The target was a DUF1330 domain-containing protein from Pigmentiphaga, possibly a single domain of a longer chain. The site combined helical residues with a neighbouring patch of strands and a short loop. The binder was a nanobody of 116 residues.

Target sequence: MSCYLISEIEWLDTEPMKRYLPLVELSKQKYGGRYLVRGGNPRLLEGEGNVRRMVVTEFDSVEQAMRWWNSPEYAEAKAIRQPVTRCRVVLVDGDIERELPAA

Starting nanobody: EVKLVESGGGLVQPGGSLRLSCAASGSISRLYEMGWYRQTPGKQRDLVADIFNDGITLYGDSVKGRFTISRDNTKNTVYLQMNSLKPEDTAVYYCYGDELRKGKYWGQGTQVTVSS

Here is the predicted structure of the unmutated complex.
């Protein structure tokens, strides 16, 4: 079943994004990751804290997502992102039949 | 079909300013990324400026501090304010949009010429 990688990202320094974005996009492409949300223009409706950039990526399975997460291709991108961000990256199982609107 | 329409190019003296506009037409209002690239003859297109739907901006090293990108999300329009123009900025400027899973869109280009 599909699964979803959900990232909440605060960029402390955006300059490295130029190097990061092509690498992460290529790595996701290689391992079957498909962007559903990139940035998202999120709005806080309830709760506390800063609203962060949201990224949602669909994979065919948790196994495939973990192959990407642990891949050498993503490792290069991760090394650029981690020092300059505060982020939370969560992987969740999808329900069998998704009702997501067409993008 | 989504079309990107650039305007605002032209001839300007060194040190001058220009403002480029790019509007998306058609049925979409949700370009997640828009931006500007430029190309001189014989070279690849280079990033000039990029803006995401959450307001994050990126600039090419040679234009940082001189150019400002902005976006009107309700109109799917991006603007590029170009100040302190140099002869090296002479190029065809292409508007770019990305609708993620539906694909990428490019404008036809607008010529900017900086010459004394």
């Amino acid at each position: 079943m599909s699964c979803y990688l959900i990232s909440e990202i605060e960029w402390l320094d955006t300059e490295p994004m130029k190097r990061y974005l092509p690498l992460v996009e290529l790595s996701k492409q290689k391992y079957g990751g498909r962007y559903l949300v990139r940035g998202g223009n999120p709005r806080l409706l309830e709760g506390e804290g800063n609203v962060r950039r949201m990224v949602v990526t669909e994979f065919d399975s948790v196994e495939q997502a973990m192959r990407w997460w642990n891949s050498p291709e993503y490792a290069e991108a991760k090394a650029i992102r981690q020092p300059v961000t505060r982020c939370r990256v969560v992987l969740v199982d999808g329900d069998i039949e998704r009702e997501l609107p067409a993008a | 079909e989504v079309k990107l329409v650039e305007s605002g190019g032209g001839l300007v003296q060194p040190g001058g300013s220009l403002r480029l506009s790019c509007a998306a037409s058609g049925s979409i209002s949700r370009l997640y990324e828009m931006g500007w690239y430029r190309q001189t003859p014989g070279k690849q297109r280079d990033l000039v400026a990029d803006i995401f739907n959450d307001g994050i901006t990126l600039y090419g090293d040679s234009v940082k501090g001189r150019f400002t990108i902005s976006r009107d999300n309700t109109k799917n329009t991006v603007y590029l304010q170009m100040n302190s123009l140099k002869p090296e900025d002479t190029a065809v400027y292409y508007c770019y949009g990305d609708e993620l899973r539906k694909g990428k869109y490019w404008g036809q280009g607008t010529q900017v010429t900086v010459s004394s």

Numbering is sequential along each chain and follows no antibody scheme; all substitutions were in the binder. Every structure and outcome here was computed by a predictive model, and none was measured. Each design was compared with the parent sequence, meaning the best one up to that point. At first this was the starting nanobody, which the model could not place reliably on the target.

The first design combined Y32F in CDR1 with I56Y and T57S in CDR2, and predicted affinity fell. It removed a hydroxyl, added an aromatic ring and trimmed a methyl group. Neither parent nor variant had a dependable pose, so contacts could not explain the decline.

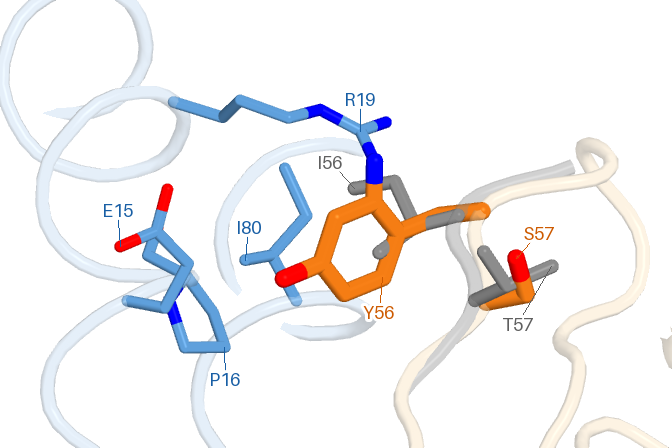
I56Y and T57S near target E15, P16, R19 and I80, with the old binder laid onto the new pose; old side chains are gray, new ones orange and target residues blue. Throughout, dashed lines are the polar contacts of just the one model drawn; some don't hold up in repeat predictions, and the text doesn't count them.

D54Q, in CDR2, was predicted to destabilize the complex. It replaced a short, negative side chain with a longer, neutral one. The charge may have mattered, but with both poses uncertain no particular contact could be blamed.

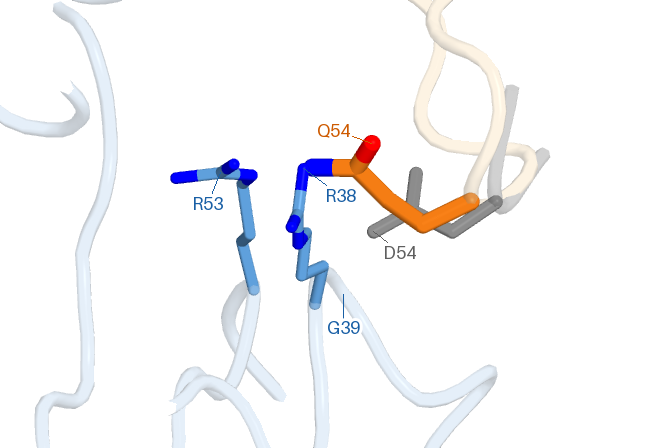
D54Q near target R38, G39 and R53, with the old binder laid onto the new pose.

With F52Q and T57H in CDR2 and R101L in CDR3, the modelled interaction got weaker. CDR2 became more polar at position 52 and CDR3 lost a positive charge. Placement was again too uncertain to suggest a cause, and the starting sequence remained the parent.

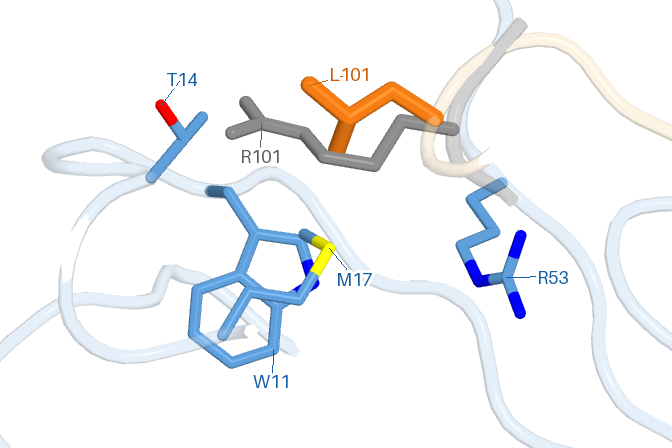
R101L near target W11, T14, M17 and R53, with the old binder laid onto the new pose.

Pairing Y59F in CDR2 with L100I in CDR3 raised predicted affinity. A credible pose emerged, in which I100 lay against target Y35, V37 and R38, while F59 grazed target K18. Isoleucine branches close to the backbone, which may have suited this strand surface, although neither substitution was tested alone. Both entered the parent sequence.

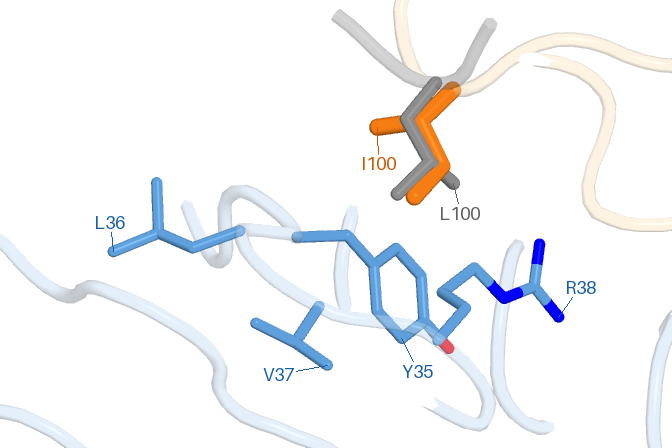
L100I beside target Y35, L36, V37 and R38.

D54K, F59W and I100V together were predicted to destabilize the complex severely. D54 had formed a salt bridge with target R53, and lysine reversed that charge. Tryptophan added bulk where F59 had brushed target K18, and valine shortened the side chain resting on the strands. The pose became unreliable, and any of the three could have contributed.

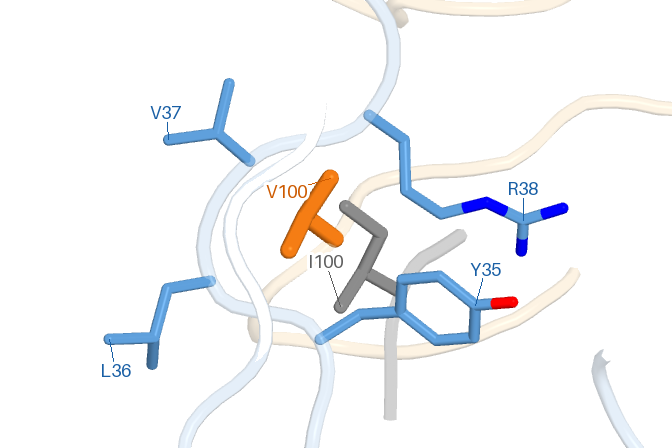
I100V beside target Y35, L36, V37 and R38.

L31P, in CDR1, strengthened the modelled interaction and was carried forward. Neither leucine nor proline made a consistent contact with the target, so the contacts did not explain the gain. Proline restricts the backbone and might have steadied the loop bearing the binder's Y32.

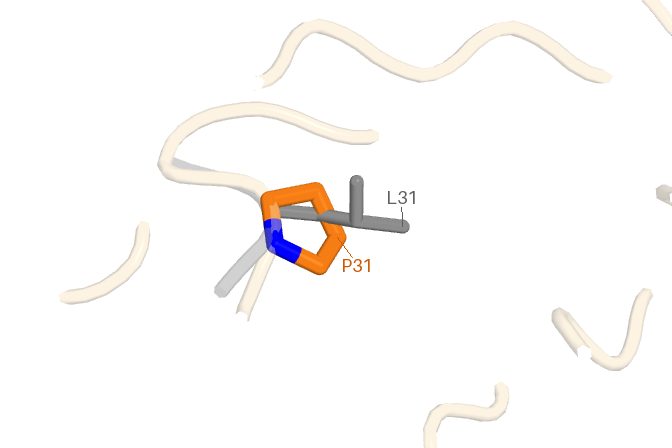
L31P, with no target residue close enough to be drawn.

Predicted affinity fell sharply with Y32E, D54G and F59L. In the parent, Y32 had rested against target R38 and hydrogen-bonded to it, D54 had touched target G39 and paired with target R53, and F59 had skimmed target K18. The variant could not be placed reliably. Glutamate might seem a natural partner for arginine, but this design gave up both aromatic rings and the aspartate at once.

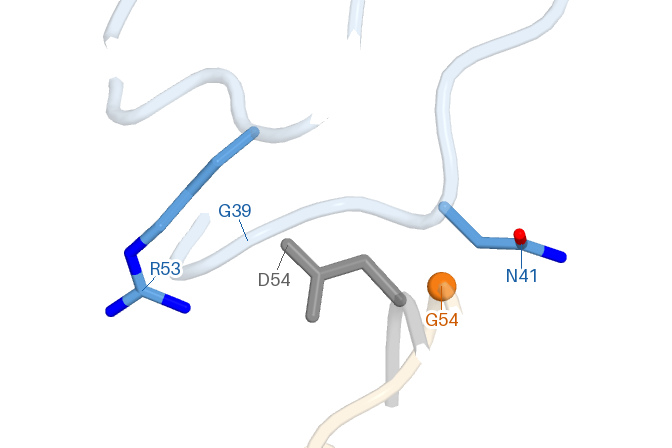
D54G near target G39, N41 and R53.

The CDR2 substitutions N53E, D54Y and I56R made the modelled interaction much weaker. The binder's N53 had hydrogen-bonded to the backbone of target R38, D54 had held its salt bridge, and I56 had leaned on target M17. No dependable pose remained. The salt bridge could no longer form, and a charged arginine was plausibly a poor neighbour for methionine.

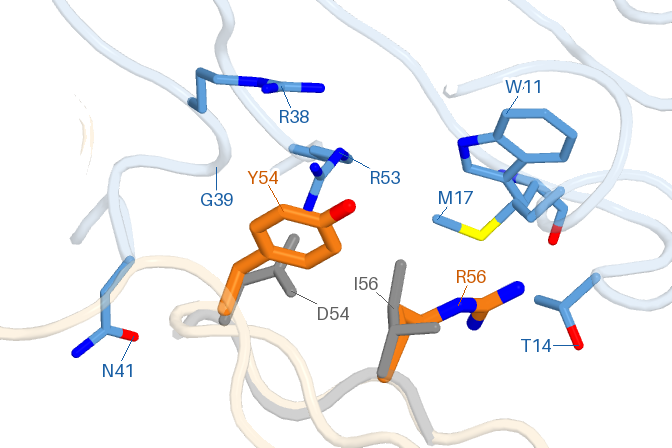
I56R and D54Y near target M17, R38 and R53, with the variant laid onto the earlier pose.

A design with F52Y, D54Y and L58F was also predicted to destabilize the complex greatly, and its placement became uncertain. F52 had covered target M17 and L21, and L58 had sat against target T14 and M17. The larger side chains may have crowded this helical face, but the accompanying loss of D54 could equally have been responsible.

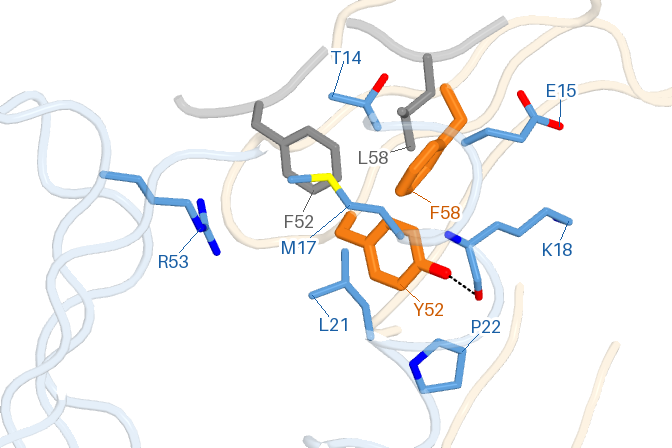
L58F and F52Y near target T14, M17, K18 and L21.

With F52L and T57Q in CDR2 and D98A in CDR3, predicted affinity rose. L52 made only light contact with target M17, L21 and R53, and Q57 grazed target T14 much as threonine had. D98 had been close to target E25, another negative residue, whereas A98 made no persistent contact. Relief of that repulsion was a reasonable explanation, though it was not isolated. All three joined the parent sequence.

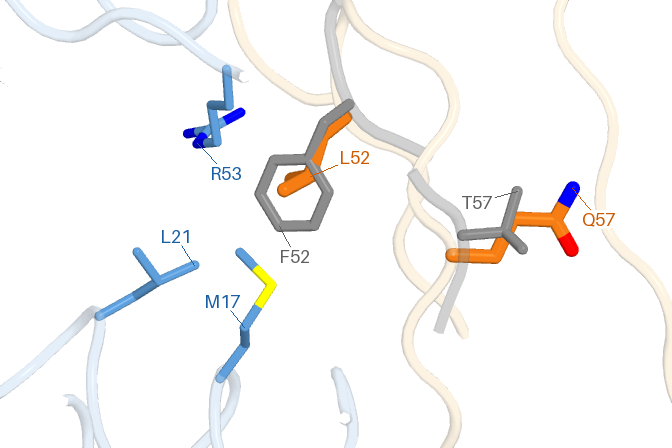
F52L and T57Q near target M17, L21 and R53.

Y32W, N53Y and F59Q caused a large drop in predicted affinity and left no trustworthy pose. The binder's Y32 and N53 had hydrogen-bonded to target R38, and bulkier replacements may have spoiled that geometry. F59 had bonded to target K18 through its backbone, which glutamine could in principle also have done.

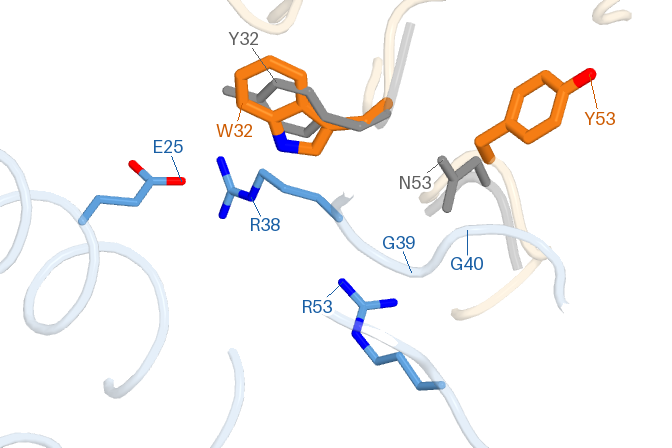
N53Y and Y32W near target R38, G39, G40 and R53.

L58D alone made the modelled interaction far weaker. Leucine had nestled against target M17 and K18, and with aspartate the model no longer settled on a pose. A nearby lysine does not guarantee a useful salt bridge: its long hydrocarbon stem also offers a nonpolar surface. The position appeared to need hydrophobic contact.

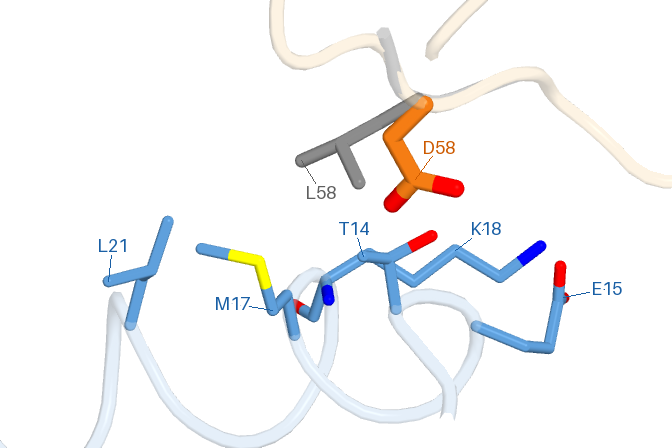
L58D near target M17, K18 and L21, with the variant laid onto the earlier pose.

Y32R with L58K was predicted to destabilize the complex heavily, and the pose was again in doubt. The substitutions put positive charges where tyrosine had met target R38 and leucine had met target M17 and K18. Repulsion was plausible at both places, as was the loss of leucine's packing.

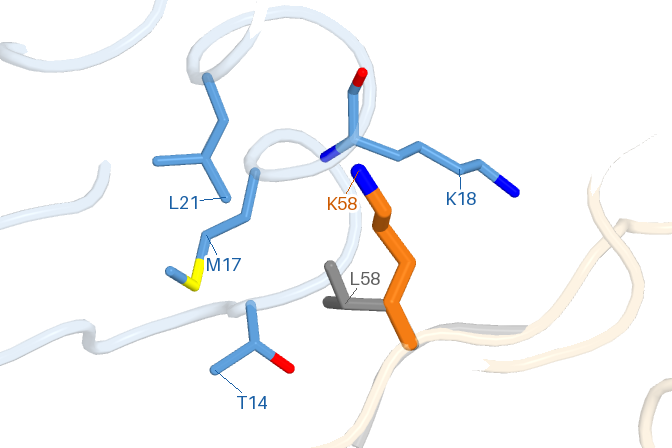
L58K near target M17, K18 and L21, with the variant laid onto the earlier pose.

Combining Y32P, L52K and the CDR3 substitution K104T lowered predicted affinity steeply. P32 lost tyrosine's hold on target R38, T104 lost the salt bridge to target E25, and K52 brushed target L21 and the similarly charged R53. Elsewhere, binder E33 gained a salt bridge to target R38, binder N53 bonded to the backbone of target G40, and D54 settled against target R53. These new contacts evidently did not compensate.

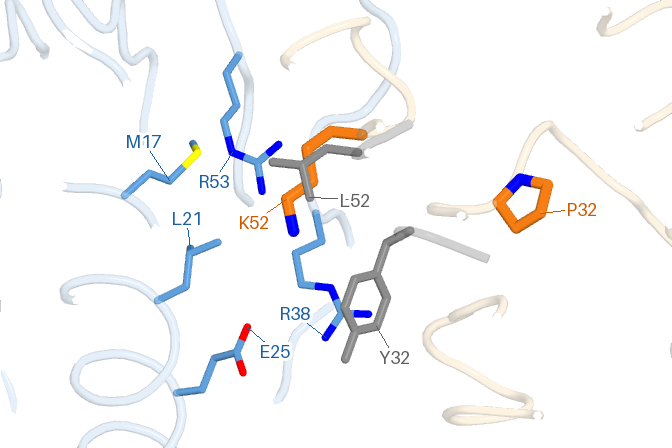
L52K and Y32P near target M17, L21, R38 and R53.

The modelled interaction got much weaker with N53K and D54F, and no reliable placement survived. The parent had used these positions for the hydrogen bond to the target R38 backbone and the salt bridge to target R53. Adding a positive charge while removing a negative one probably suited these arginines poorly.

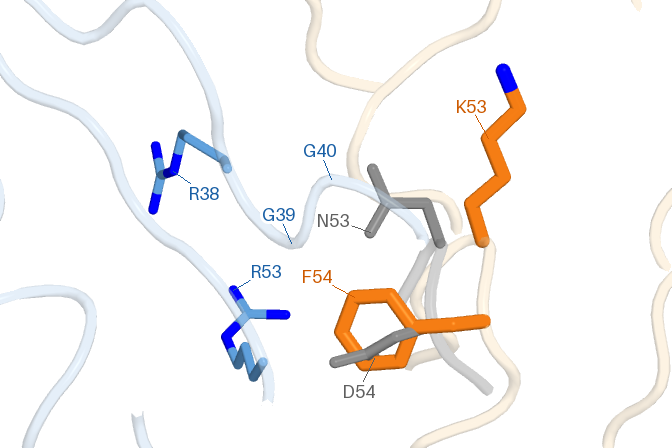
N53K and D54F near target R38, G39, G40 and R53, with the variant laid onto the earlier pose.

Y32D with N53E produced a large fall in predicted affinity. D32 still touched target R38 and formed a salt bridge with it. E53, however, lost asparagine's backbone hydrogen bond and only skimmed target R38, G40 and N41, while L58 lost contact with target K18. Complementary charge was apparently no substitute for the original fit.

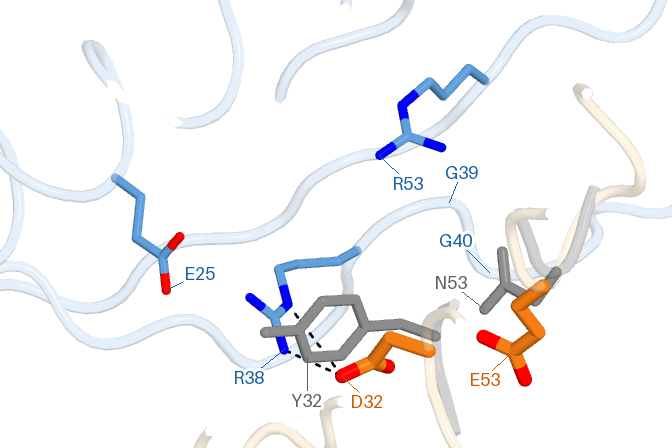
N53E and Y32D near target R38, G39, G40 and R53.

L52D with I56L was predicted to destabilize the complex markedly. D52 exchanged leucine's light contacts for a salt bridge to target R53, and L56 lay against target M17 and R53 instead of T14 and M17. D54 gained contact with target G39 and a hydrogen bond to the target N41 backbone. Meanwhile the binder's N53 lost its bond to target R38, and L58 and F59 both let go of target K18. CDR2 seemed to have shifted toward the target's loop at the expense of the helix.

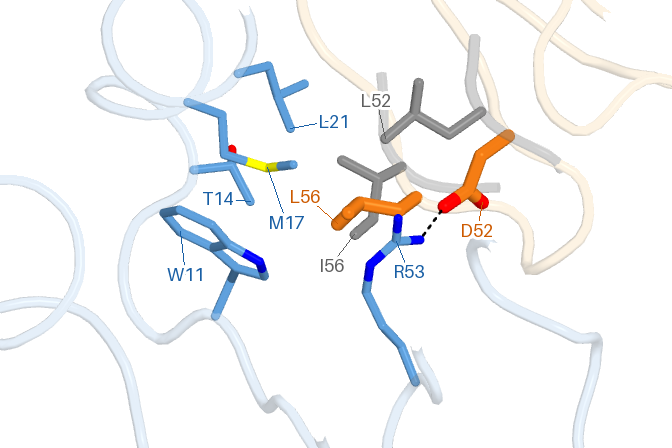
I56L and L52D near target T14, M17, L21 and R53.

With I100Y alone, the modelled interaction became far weaker. Isoleucine had spanned target Y35, L36, V37 and R38, whereas tyrosine reached only Y35 and L36. L58 also lost contact with target K18, suggesting that the large ring disturbed the seating of the whole binder.

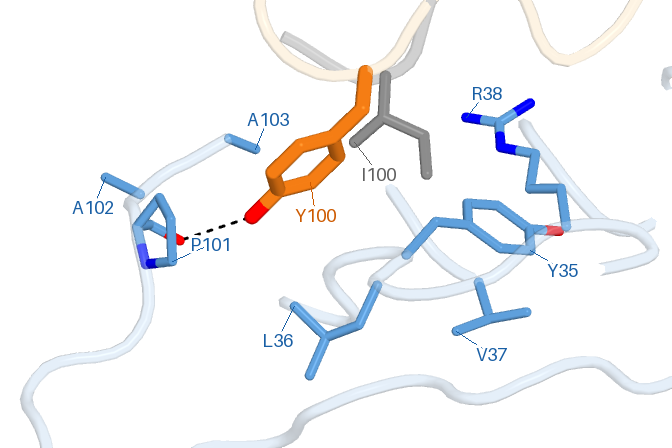
I100Y near target Y35, L36, V37 and R38.

The best design overall carried L31P, F52L, T57Q, Y59F, D98A and L100I. Its predicted affinity was far above that of the start, although the modelled interface was only moderately confident.

Final nanobody: EVKLVESGGGLVQPGGSLRLSCAASGSISRPYEMGWYRQTPGKQRDLVADILNDGIQLFGDSVKGRFTISRDNTKNTVYLQMNSLKPEDTAVYYCYGAEIRKGKYWGQGTQVTVSS

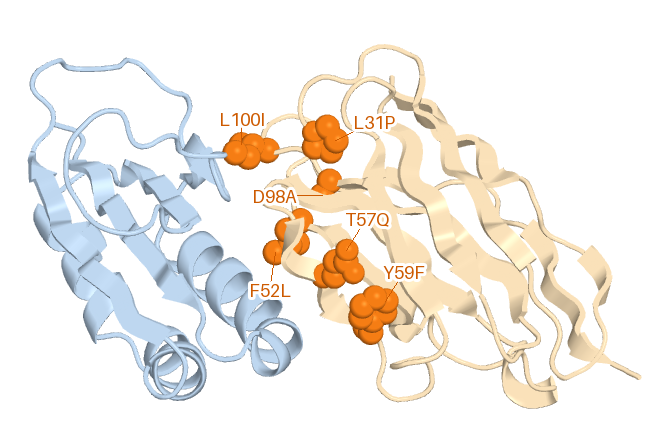
The whole final complex, with the target pale blue, the binder pale orange and side chains that differ from the start as orange spheres.

For this target, the predictions favored nonpolar contact on both the strands and the helix. Binder I100 covered target Y35 through R38, while I56 and L58 covered target T14, M17 and K18. Framework L47 and the backbone of F59 also met target K18. Around these lay the polar contacts: binder Y32 and N53 hydrogen-bonded to target R38, D54 paired with target R53, and K104 with target E25. Framework D61 and K64 formed salt bridges with target K18 and E15 respectively, though each also sat near a residue of its own charge.

The predictions therefore favored compact hydrophobic side chains at binder positions 52, 56, 58 and 100, tyrosine at 32, asparagine at 53, aspartate at 54 and lysine at 104, with proline at 31 and perhaps a neutral residue at 98. The clearest things to avoid were aspartate at 58 and a large ring at 100. Evidence from combined substitutions also argued against positive charges facing the target's arginines, and against trading established packing and hydrogen bonds for a new salt bridge.